Student: Which surface of the target does this minibinder cover? The target is 2-amino-4-hydroxy-6-hydroxymethyldihydropteridine diphosphokinase from a Dehalococcoidia bacterium.

Its sequence is: MQSEVYLGLGSNLGDKRGNIQWAVERLREISTALTVSSMYETAPVGVTLQPAFVNAVCGMWTKLSVFELLSELRDIQREAGVRGPVLNGPRMLDIDILLYGSLVVDVPHLTVPHPRMAEREFVLRPLAEIAPGVVHPVMKKTAAELLADLDRNSQSTPPCPTGYRPSPV

The 87-residue binder starts as: MSREDYRRHRREIERFIRETGETREEVVELGREFVAEHFPEGGSIRFADDDVELPITDDMEDEELLLFMYLAHKEMGGIIERFRRRR

Modelled complex:
């Protein structure tokens, strides 16, 4: 039994691109098929105290349950990153479950679909790159439709002159 | 709601139970353990393809646990393998 899963990948510390590439290789070990988007870098706007992120989305088929998957992703993140003395500080690697088939799970330690994915260009753009037709099981819209909605909303509120736009790296 | 959902899937649930190689009571008990492991504070899960939403509590009825384990088996991996690890 296999499930179609989409994961958000992000890094803002160290070799950001290398961290994501390393994560993809680890994800191949727990998948039967895997596709990865281009990498996108978010440029900072104004004065910011955090490094820029590099983001990608990975689509894969897995035999793992959503709970086994969560456990494996936590292990992968621990192997990649310094979970240093600063709580919620910059990380070598973040991996979020965006979609797990058509499941909707709501528990304190796991929310699927990811609760913020429809508001995040750095998720929707790479997701729509590799899976424009994948349907969000709650919003009943495809990734392409969600991205178009997000772009339309930004047009009604002018972005900064040089705004955050994920771009392939 | 869950009784109606259970009746709708009764034949598939019975087939699933046979596939595990366990008794009905054993599948219920493993379902309680699965819930305790993954939903220690409760929660909810919705199986959108079957239009079933299950609130997860520590006092679920046997039929609710059977329905849950069947739908979890149908829509995620690893459920049958969990029964084998217990043996």
């Amino acid at each position: 039994m296999q499930s179609e899963v989409y994961l958000g990948l992000g890094s803002n510390l160290g070799d950001k691109r290398g961290n994501i590439q390393w994560a993809v290789e680890r994800l191949r070990e727990i998948s039967t098929a895997l596709t990865v988007s281009s990498m996108y870098e978010t440029a900072p706007v104004g004065v910011t105290l955090q490094p820029a992120f590099v983001n990608a989305v990975c689509g894969m088929w897995t035999k793992l349950s959503v709970f086994e998957l969560l456990s494996e992703l936590r292990d992968i993140q621990r192997e990649a990153g310094v979970r240093g003395p600063v709580l919620n500080g910059p990380r070598m690697l973040d991996i979020d479950i965006l979609l797990y088939g058509s499941l909707v799970v709501d528990v304190p330690h796991l929310t699927v679909p990811h609760p913020r994915m429809a508001e995040r260009e750095f998720v929707l753009r790479p997701l729509a790159e590799i899976a424009p037709g994948v349907v969000h099981p709650v919003m009943k819209k495809t990734a392409a439709e969600l991205l178009a909605d997000l772009d339309r909303n930004s047009q009604s509120t002018p972005p900064c002159p040089t705004g955050y736009r994920p771009s392939p790296v | 709601m869950s009784r109606e959902d259970y009746r709708r899937h009764r034949r598939e649930i019975e087939r699933f139970i046979r596939e595990t190689g366990e008794t009905r009571e054993e599948v219920v008990e493993l379902g309680r353990e699965f819930v305790a492991e993954h939903f220690p504070e409760g929660g909810s899960i919705r199986f959108a393809d079957d239009d079933v939403e299950l609130p997860i509590t520590d006092d679920m009825e046997d039929e609710e646990l059977l329905l849950f384990m069947y739908l979890a088996h149908k829509e995620m991996g690893g459920i049958i393998e969990r029964f084998r690890r217990r043996r």

Tutor: It covers an exposed strand and its flanking loops, from the target's Ser102 to Pro108, and the nearby helix bearing Phe67. The binder lays its own strand alongside, with helices and loops around it. Every structure and outcome here is computed, and none is measured. Each variant is compared with the parent sequence, the best design so far.

Student: Does editing the binder's phenylalanine 47 to methionine enhance predicted affinity?

Tutor: No, it is greatly diminished. Phe47, on the binder's strand, rests against the target's Leu103. With methionine, no reliable complex emerges. A flexible chain may be a poor substitute for the broad, rigid ring.

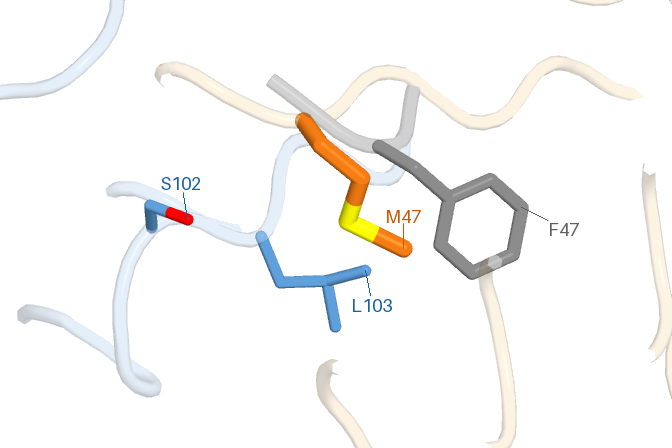
Phenylalanine 47 to methionine near the target's Ser102 and Leu103, with the old side chain gray, the new one orange and target residues blue. Dashes in these pictures mark polar contacts in a single prediction; the description keeps to bonds found in a majority of the models.

Student: Judge glycine 43 to histidine: does predicted binding drop?

Tutor: Yes, sharply. Gly43, in the loop before the binder's strand, just grazes the target's Asp106 and Val107, and the variant cannot be placed with confidence. Perhaps the loop needs glycine's small size or backbone freedom.

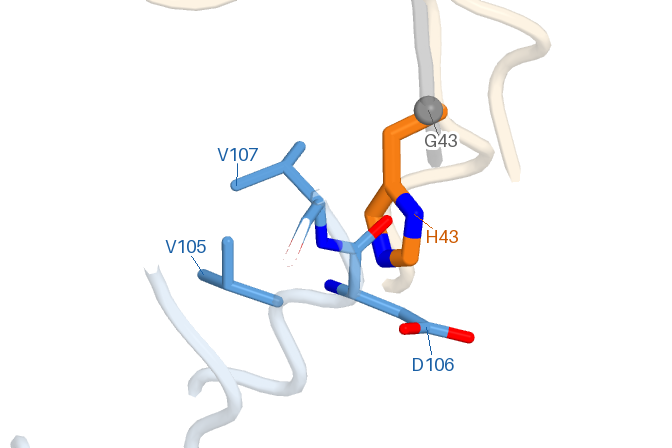
Glycine 43 to histidine, overlaid on the parent's pose, beside the target's Val105, Asp106 and Val107.

Student: Tell me plainly whether glutamate 75 to lysine helps or harms.

Tutor: Neither, really, in the prediction. Glu75, in the binder's third helix, leans on the target's Leu103, whereas Lys75 makes a backbone hydrogen bond to the target's Ser3. Charge seems to matter little here. The parent sequence stays.

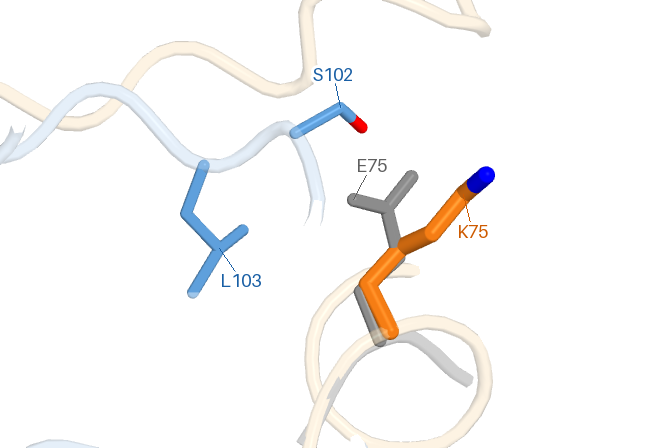
Glutamate 75 to lysine, with the target's Ser102 and Leu103.

Student: Do threonine 20 to valine and alanine 48 to valine together enhance affinity?

Tutor: Yes, predicted affinity is enhanced, and both edits carry forward. Position 20, in the binder's first helix, has no stable target contact either way. Ala48, just past the binder's strand, sits against the target's Ser102, while Val48 brushes Ser102, Val104, Pro137 and Lys140. The binder's Arg46 also no longer lies near that like-charged lysine. Reduced repulsion might contribute, but neither edit can be credited alone.

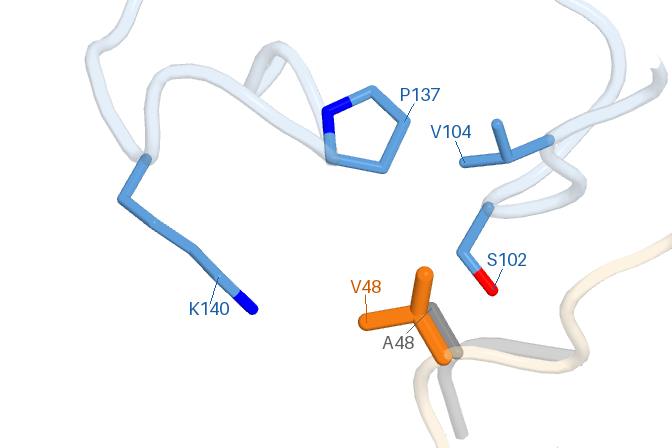
Alanine 48 to valine among the target's Ser102, Val104, Pro137 and Lys140.

Student: With phenylalanine 39 to tyrosine and arginine 46 to valine, does binding drop?

Tutor: Yes, it is predicted to drop steeply, with no dependable arrangement of the chains. In the parent, the binder's loop residue Phe39 meets the target's Phe67 and Val107, while Arg46 lies against the target's Val104 and pairs with its backbone. A hydroxyl might suit that greasy patch poorly, but either edit could be responsible.

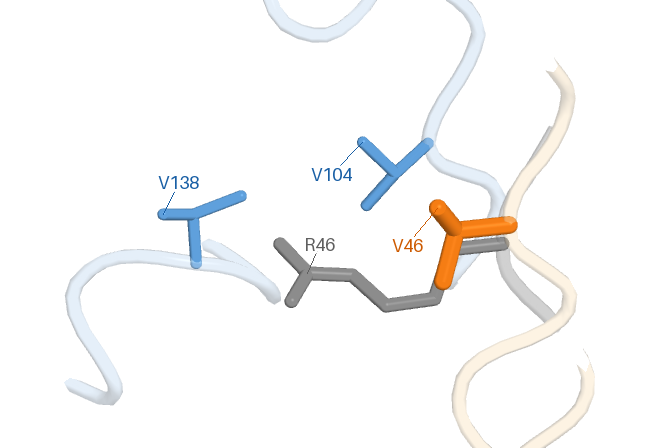
Arginine 46 to valine, with the target's Val104 and Val138.

Student: Do glycine 42 to leucine and lysine 74 to arginine help or harm?

Tutor: They harm predicted binding badly, leaving its geometry uncertain. The binder's Gly42 only skims the target's Val107 and Pro108, and Lys74 skims the target's Met1. Such light contacts explain little, though replacing a loop glycine could strain the backbone.

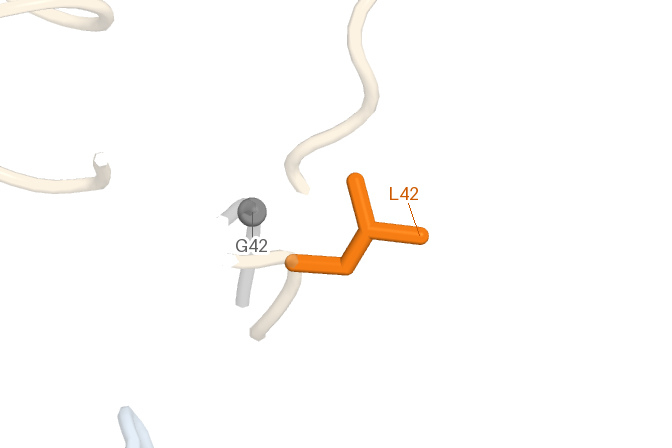
Glycine 42 to leucine, with no target residue close enough to be drawn.

Student: Does glutamate 75 to tryptophan enhance affinity over the parent sequence?

Tutor: Yes, computed affinity is enhanced, and we keep the edit. Trp75 retains the backbone hydrogen bond to the target's Ser3 that Glu75 makes in this parent, but gives up contact with Leu103. The binder's Met76 also loses touch with the target's Tyr100. These contacts don't explain the gain.

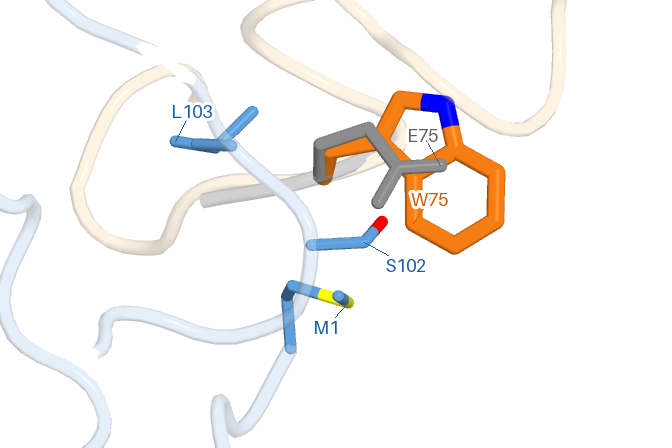
Glutamate 75 to tryptophan near the target's Met1, Ser102 and Leu103.

Student: Judge glycine 77 to proline with isoleucine 79 to leucine: does binding drop?

Tutor: Yes, modelled binding drops. The binder's Gly77 forms a main-chain hydrogen bond with the target's Ser65. Pro77 loses it and touches the target's Met1 instead, while Leu79 grazes Ser65 where Ile79 has no lasting contact. The binder's Met76 regains the target's Tyr100, and its Arg82 reaches the target's Lys63 backbone and Glu68, without making up the difference. Proline lacks an amide hydrogen, which may matter, though its effect isn't isolated.

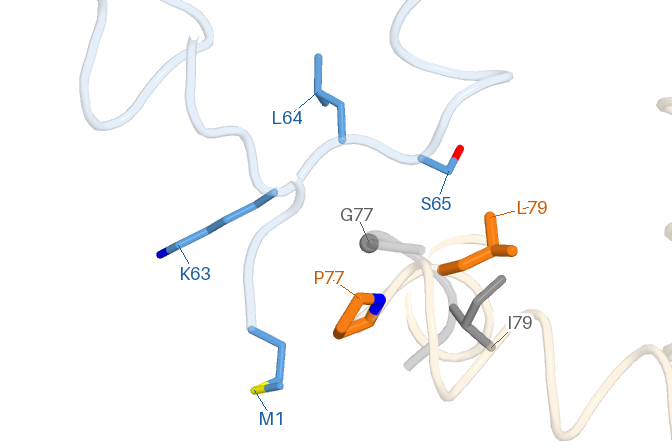
Glycine 77 to proline and isoleucine 79 to leucine, with the target's Met1, Lys63, Leu64 and Ser65.

Student: Plainly, does phenylalanine 39 to methionine help or harm?

Tutor: It helps predicted binding and joins the parent sequence. Met39 keeps the ring's contacts with the target's Phe67 and Val107. The binder's Ile45 shifts from the target's Val105 to Phe67 and Leu103, and its Val48 loses contact with the target's Ser102. A pliable hydrophobic chain may let this cluster settle more snugly.

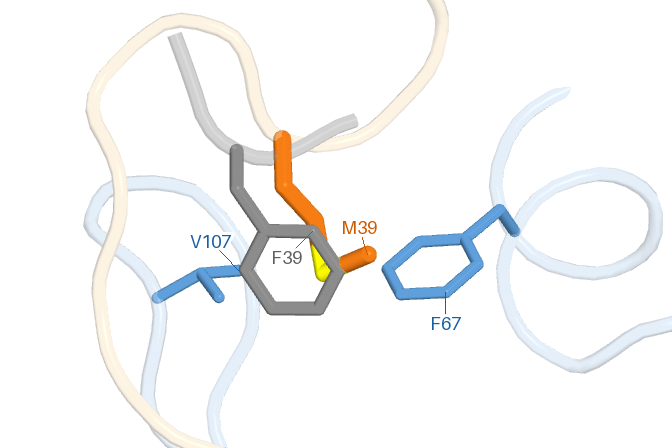
Phenylalanine 39 to methionine beside the target's Phe67 and Val107.

Student: Is affinity enhanced by phenylalanine 47 to proline?

Tutor: No, predicted affinity is much diminished, and no trustworthy complex forms. The ring that covers the target's Leu103 is gone, and proline probably distorts the binder's strand as well.

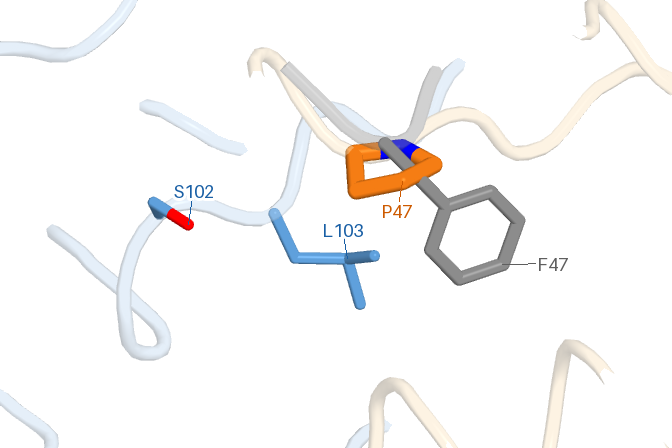
Phenylalanine 47 to proline, with the target's Ser102 and Leu103.

Student: Does binding drop with histidine 38 to arginine and methionine 39 to alanine?

Tutor: Yes, computed binding drops heavily. Arg38, in the binder's second helix, touches the target's Phe67 as histidine does, but Ala39 reaches only Val107. The binder's Ile45 trades the target's Leu103 for Val105, and its Gly77 loses hydrogen bonds to the target's Ser65 and Tyr100. Alanine may leave the cluster underfilled, although arginine could share the blame.

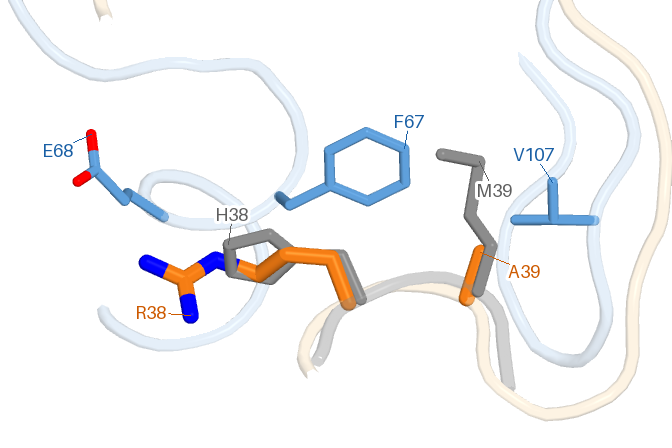
Histidine 38 to arginine and methionine 39 to alanine near the target's Phe67, Glu68 and Val107.

Student: Do histidine 38 to tyrosine and methionine 39 to tryptophan help or harm?

Tutor: They do severe harm in the prediction, and the binder finds no convincing placement. Both parent residues touch the target's Phe67, with Met39 also meeting Val107. Enlarging these neighbors together plausibly crowds that space.

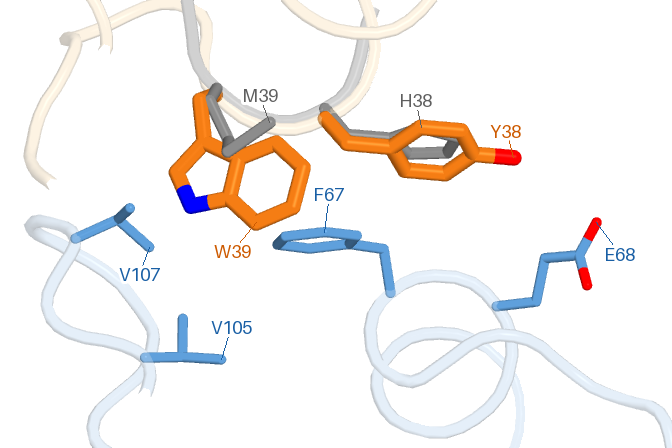
Histidine 38 to tyrosine and methionine 39 to tryptophan, overlaid on the parent's pose, with the target's Phe67, Glu68, Val105 and Val107.

Student: Does glycine 43 to arginine show enhanced affinity?

Tutor: No, expected affinity is greatly diminished. Arginine might seem a natural partner for the target's Asp106, which glycine brushes, yet the complex becomes uncertain, as with histidine. Both results suggest this loop position has little tolerance for bulk.

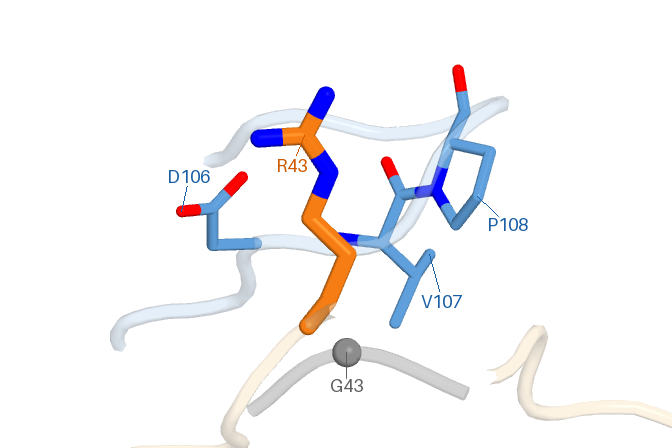
Glycine 43 to arginine, overlaid on the parent's pose, near the target's Asp106, Val107 and Pro108.

Student: Judge phenylalanine 34 to isoleucine with arginine 46 to isoleucine: does binding drop?

Tutor: Yes, predicted binding drops. Phe34, in the binder's second helix, touches the target's Phe67, and Ile34 does not. Ile46 preserves arginine's backbone pairing and contact with the target's Val104. The binder's Ile45 leaves the target's Phe67 and Leu103 for Val105, while its Arg82 gains a salt bridge to the target's Glu68. Thinner coverage of Phe67 is a plausible cause, though the edits aren't separated.

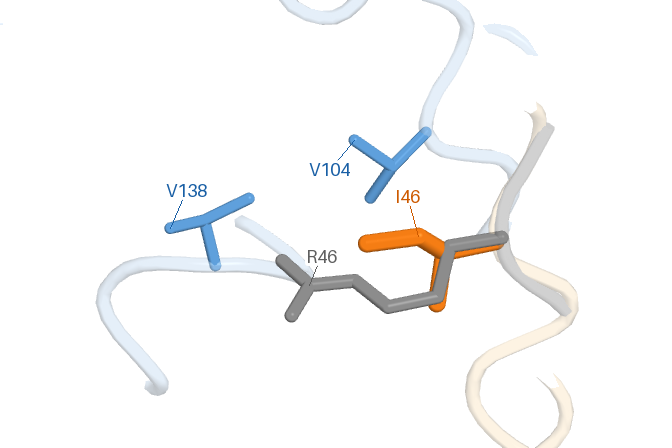
Arginine 46 to isoleucine beside the target's Val104 and Val138.

Student: Tell me whether phenylalanine 47 to arginine helps or harms.

Tutor: It harms modelled binding greatly. Arg47 lies against the target's Ser102 instead of Leu103. The binder's Val48 gains backbone pairing with Ser102 and its Trp75 reaches Leu103, but hydrogen bonds disappear from the binder's Asp49, Trp75 and Gly77 to the target's Ser102, Ser3 and Ser65, respectively. Like methionine and proline, arginine apparently cannot replace the ring's hydrophobic face.

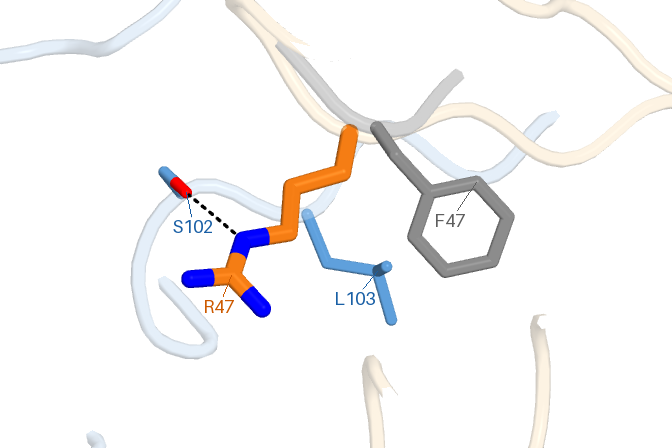
Phenylalanine 47 to arginine, with the target's Ser102 and Leu103.

Student: Do glutamate 41 to methionine and arginine 46 to tyrosine enhance affinity?

Tutor: No, predicted affinity is strongly diminished. Met41, in the binder's loop, still meets the target's Pro108, and Tyr46 keeps the contact and backbone pairing with the target's Val104. The binder's Ile45 even adds the target's Val105. The contacts leave this loss unexplained.

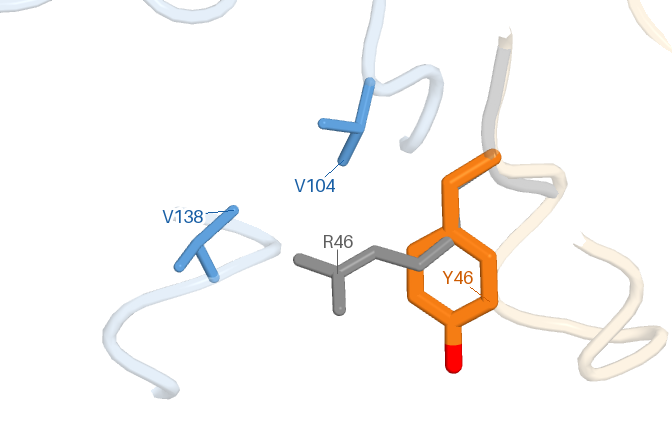
Arginine 46 to tyrosine near the target's Val104 and Val138.

Student: With isoleucine 45 to alanine, does binding drop?

Tutor: Yes, it drops steeply in the prediction, with no reliable placement. From the binder's strand, Ile45 spans the target's Phe67 and Leu103. Alanine probably leaves a cavity between them and is also less suited to a strand.

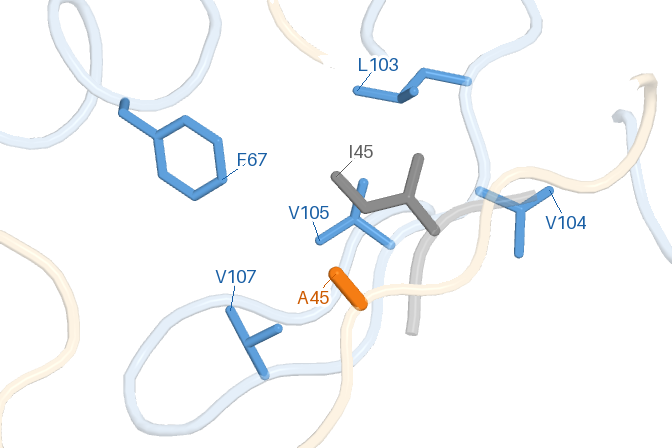
Isoleucine 45 to alanine among the target's Phe67, Leu103, Val104, Val105 and Val107.

Student: Which design is best overall?

Tutor: The one combining threonine 20 to valine, alanine 48 to valine, glutamate 75 to tryptophan and phenylalanine 39 to methionine. It is predicted to bind far better than the start, with a confidently modelled interface.

Its sequence is: MSREDYRRHRREIERFIREVGETREEVVELGREFVAEHMPEGGSIRFVDDDVELPITDDMEDEELLLFMYLAHKWMGGIIERFRRRR

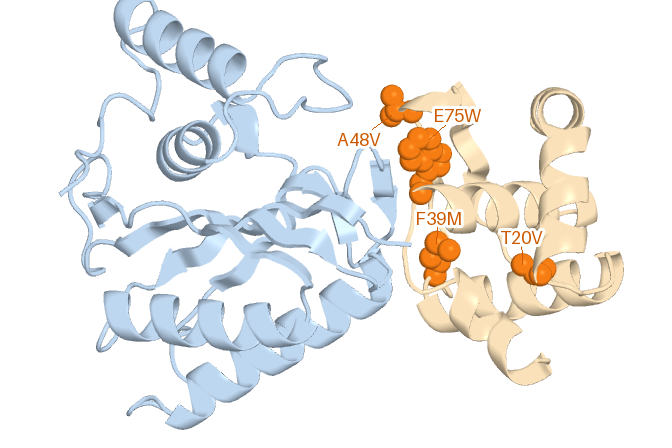
The final complex, with the target pale blue, the binder pale orange and side chains differing from the start as orange spheres.

Student: What does this target want from a binder?

Tutor: The predictions favor hydrophobic coverage of its Phe67, Leu103 and Val107. On the binder, that means an aromatic Phe47, a substantial aliphatic Ile45 and a flexible Met39, supported by Phe34, His38 and Met76. Tryptophan is favored at 75 for unclear reasons, and the valines at 20 and 48 only as a pair.

Backbone pairing frames that cluster: the binder's Ser44, Arg46, Gly77 and Gly78 bond with the target's Asp106, Val104, Ser65 and Lys63, respectively. The binder's Asp49 adds a hydrogen bond to the target's Ser102.

The predictions argue against replacing the binder's Phe47, shrinking Ile45 or adding bulk at Gly43. On the weaker evidence of paired edits, they also favor keeping Gly42, Arg46 and Gly77, and avoiding either a tiny residue or a bulkier ring at 39.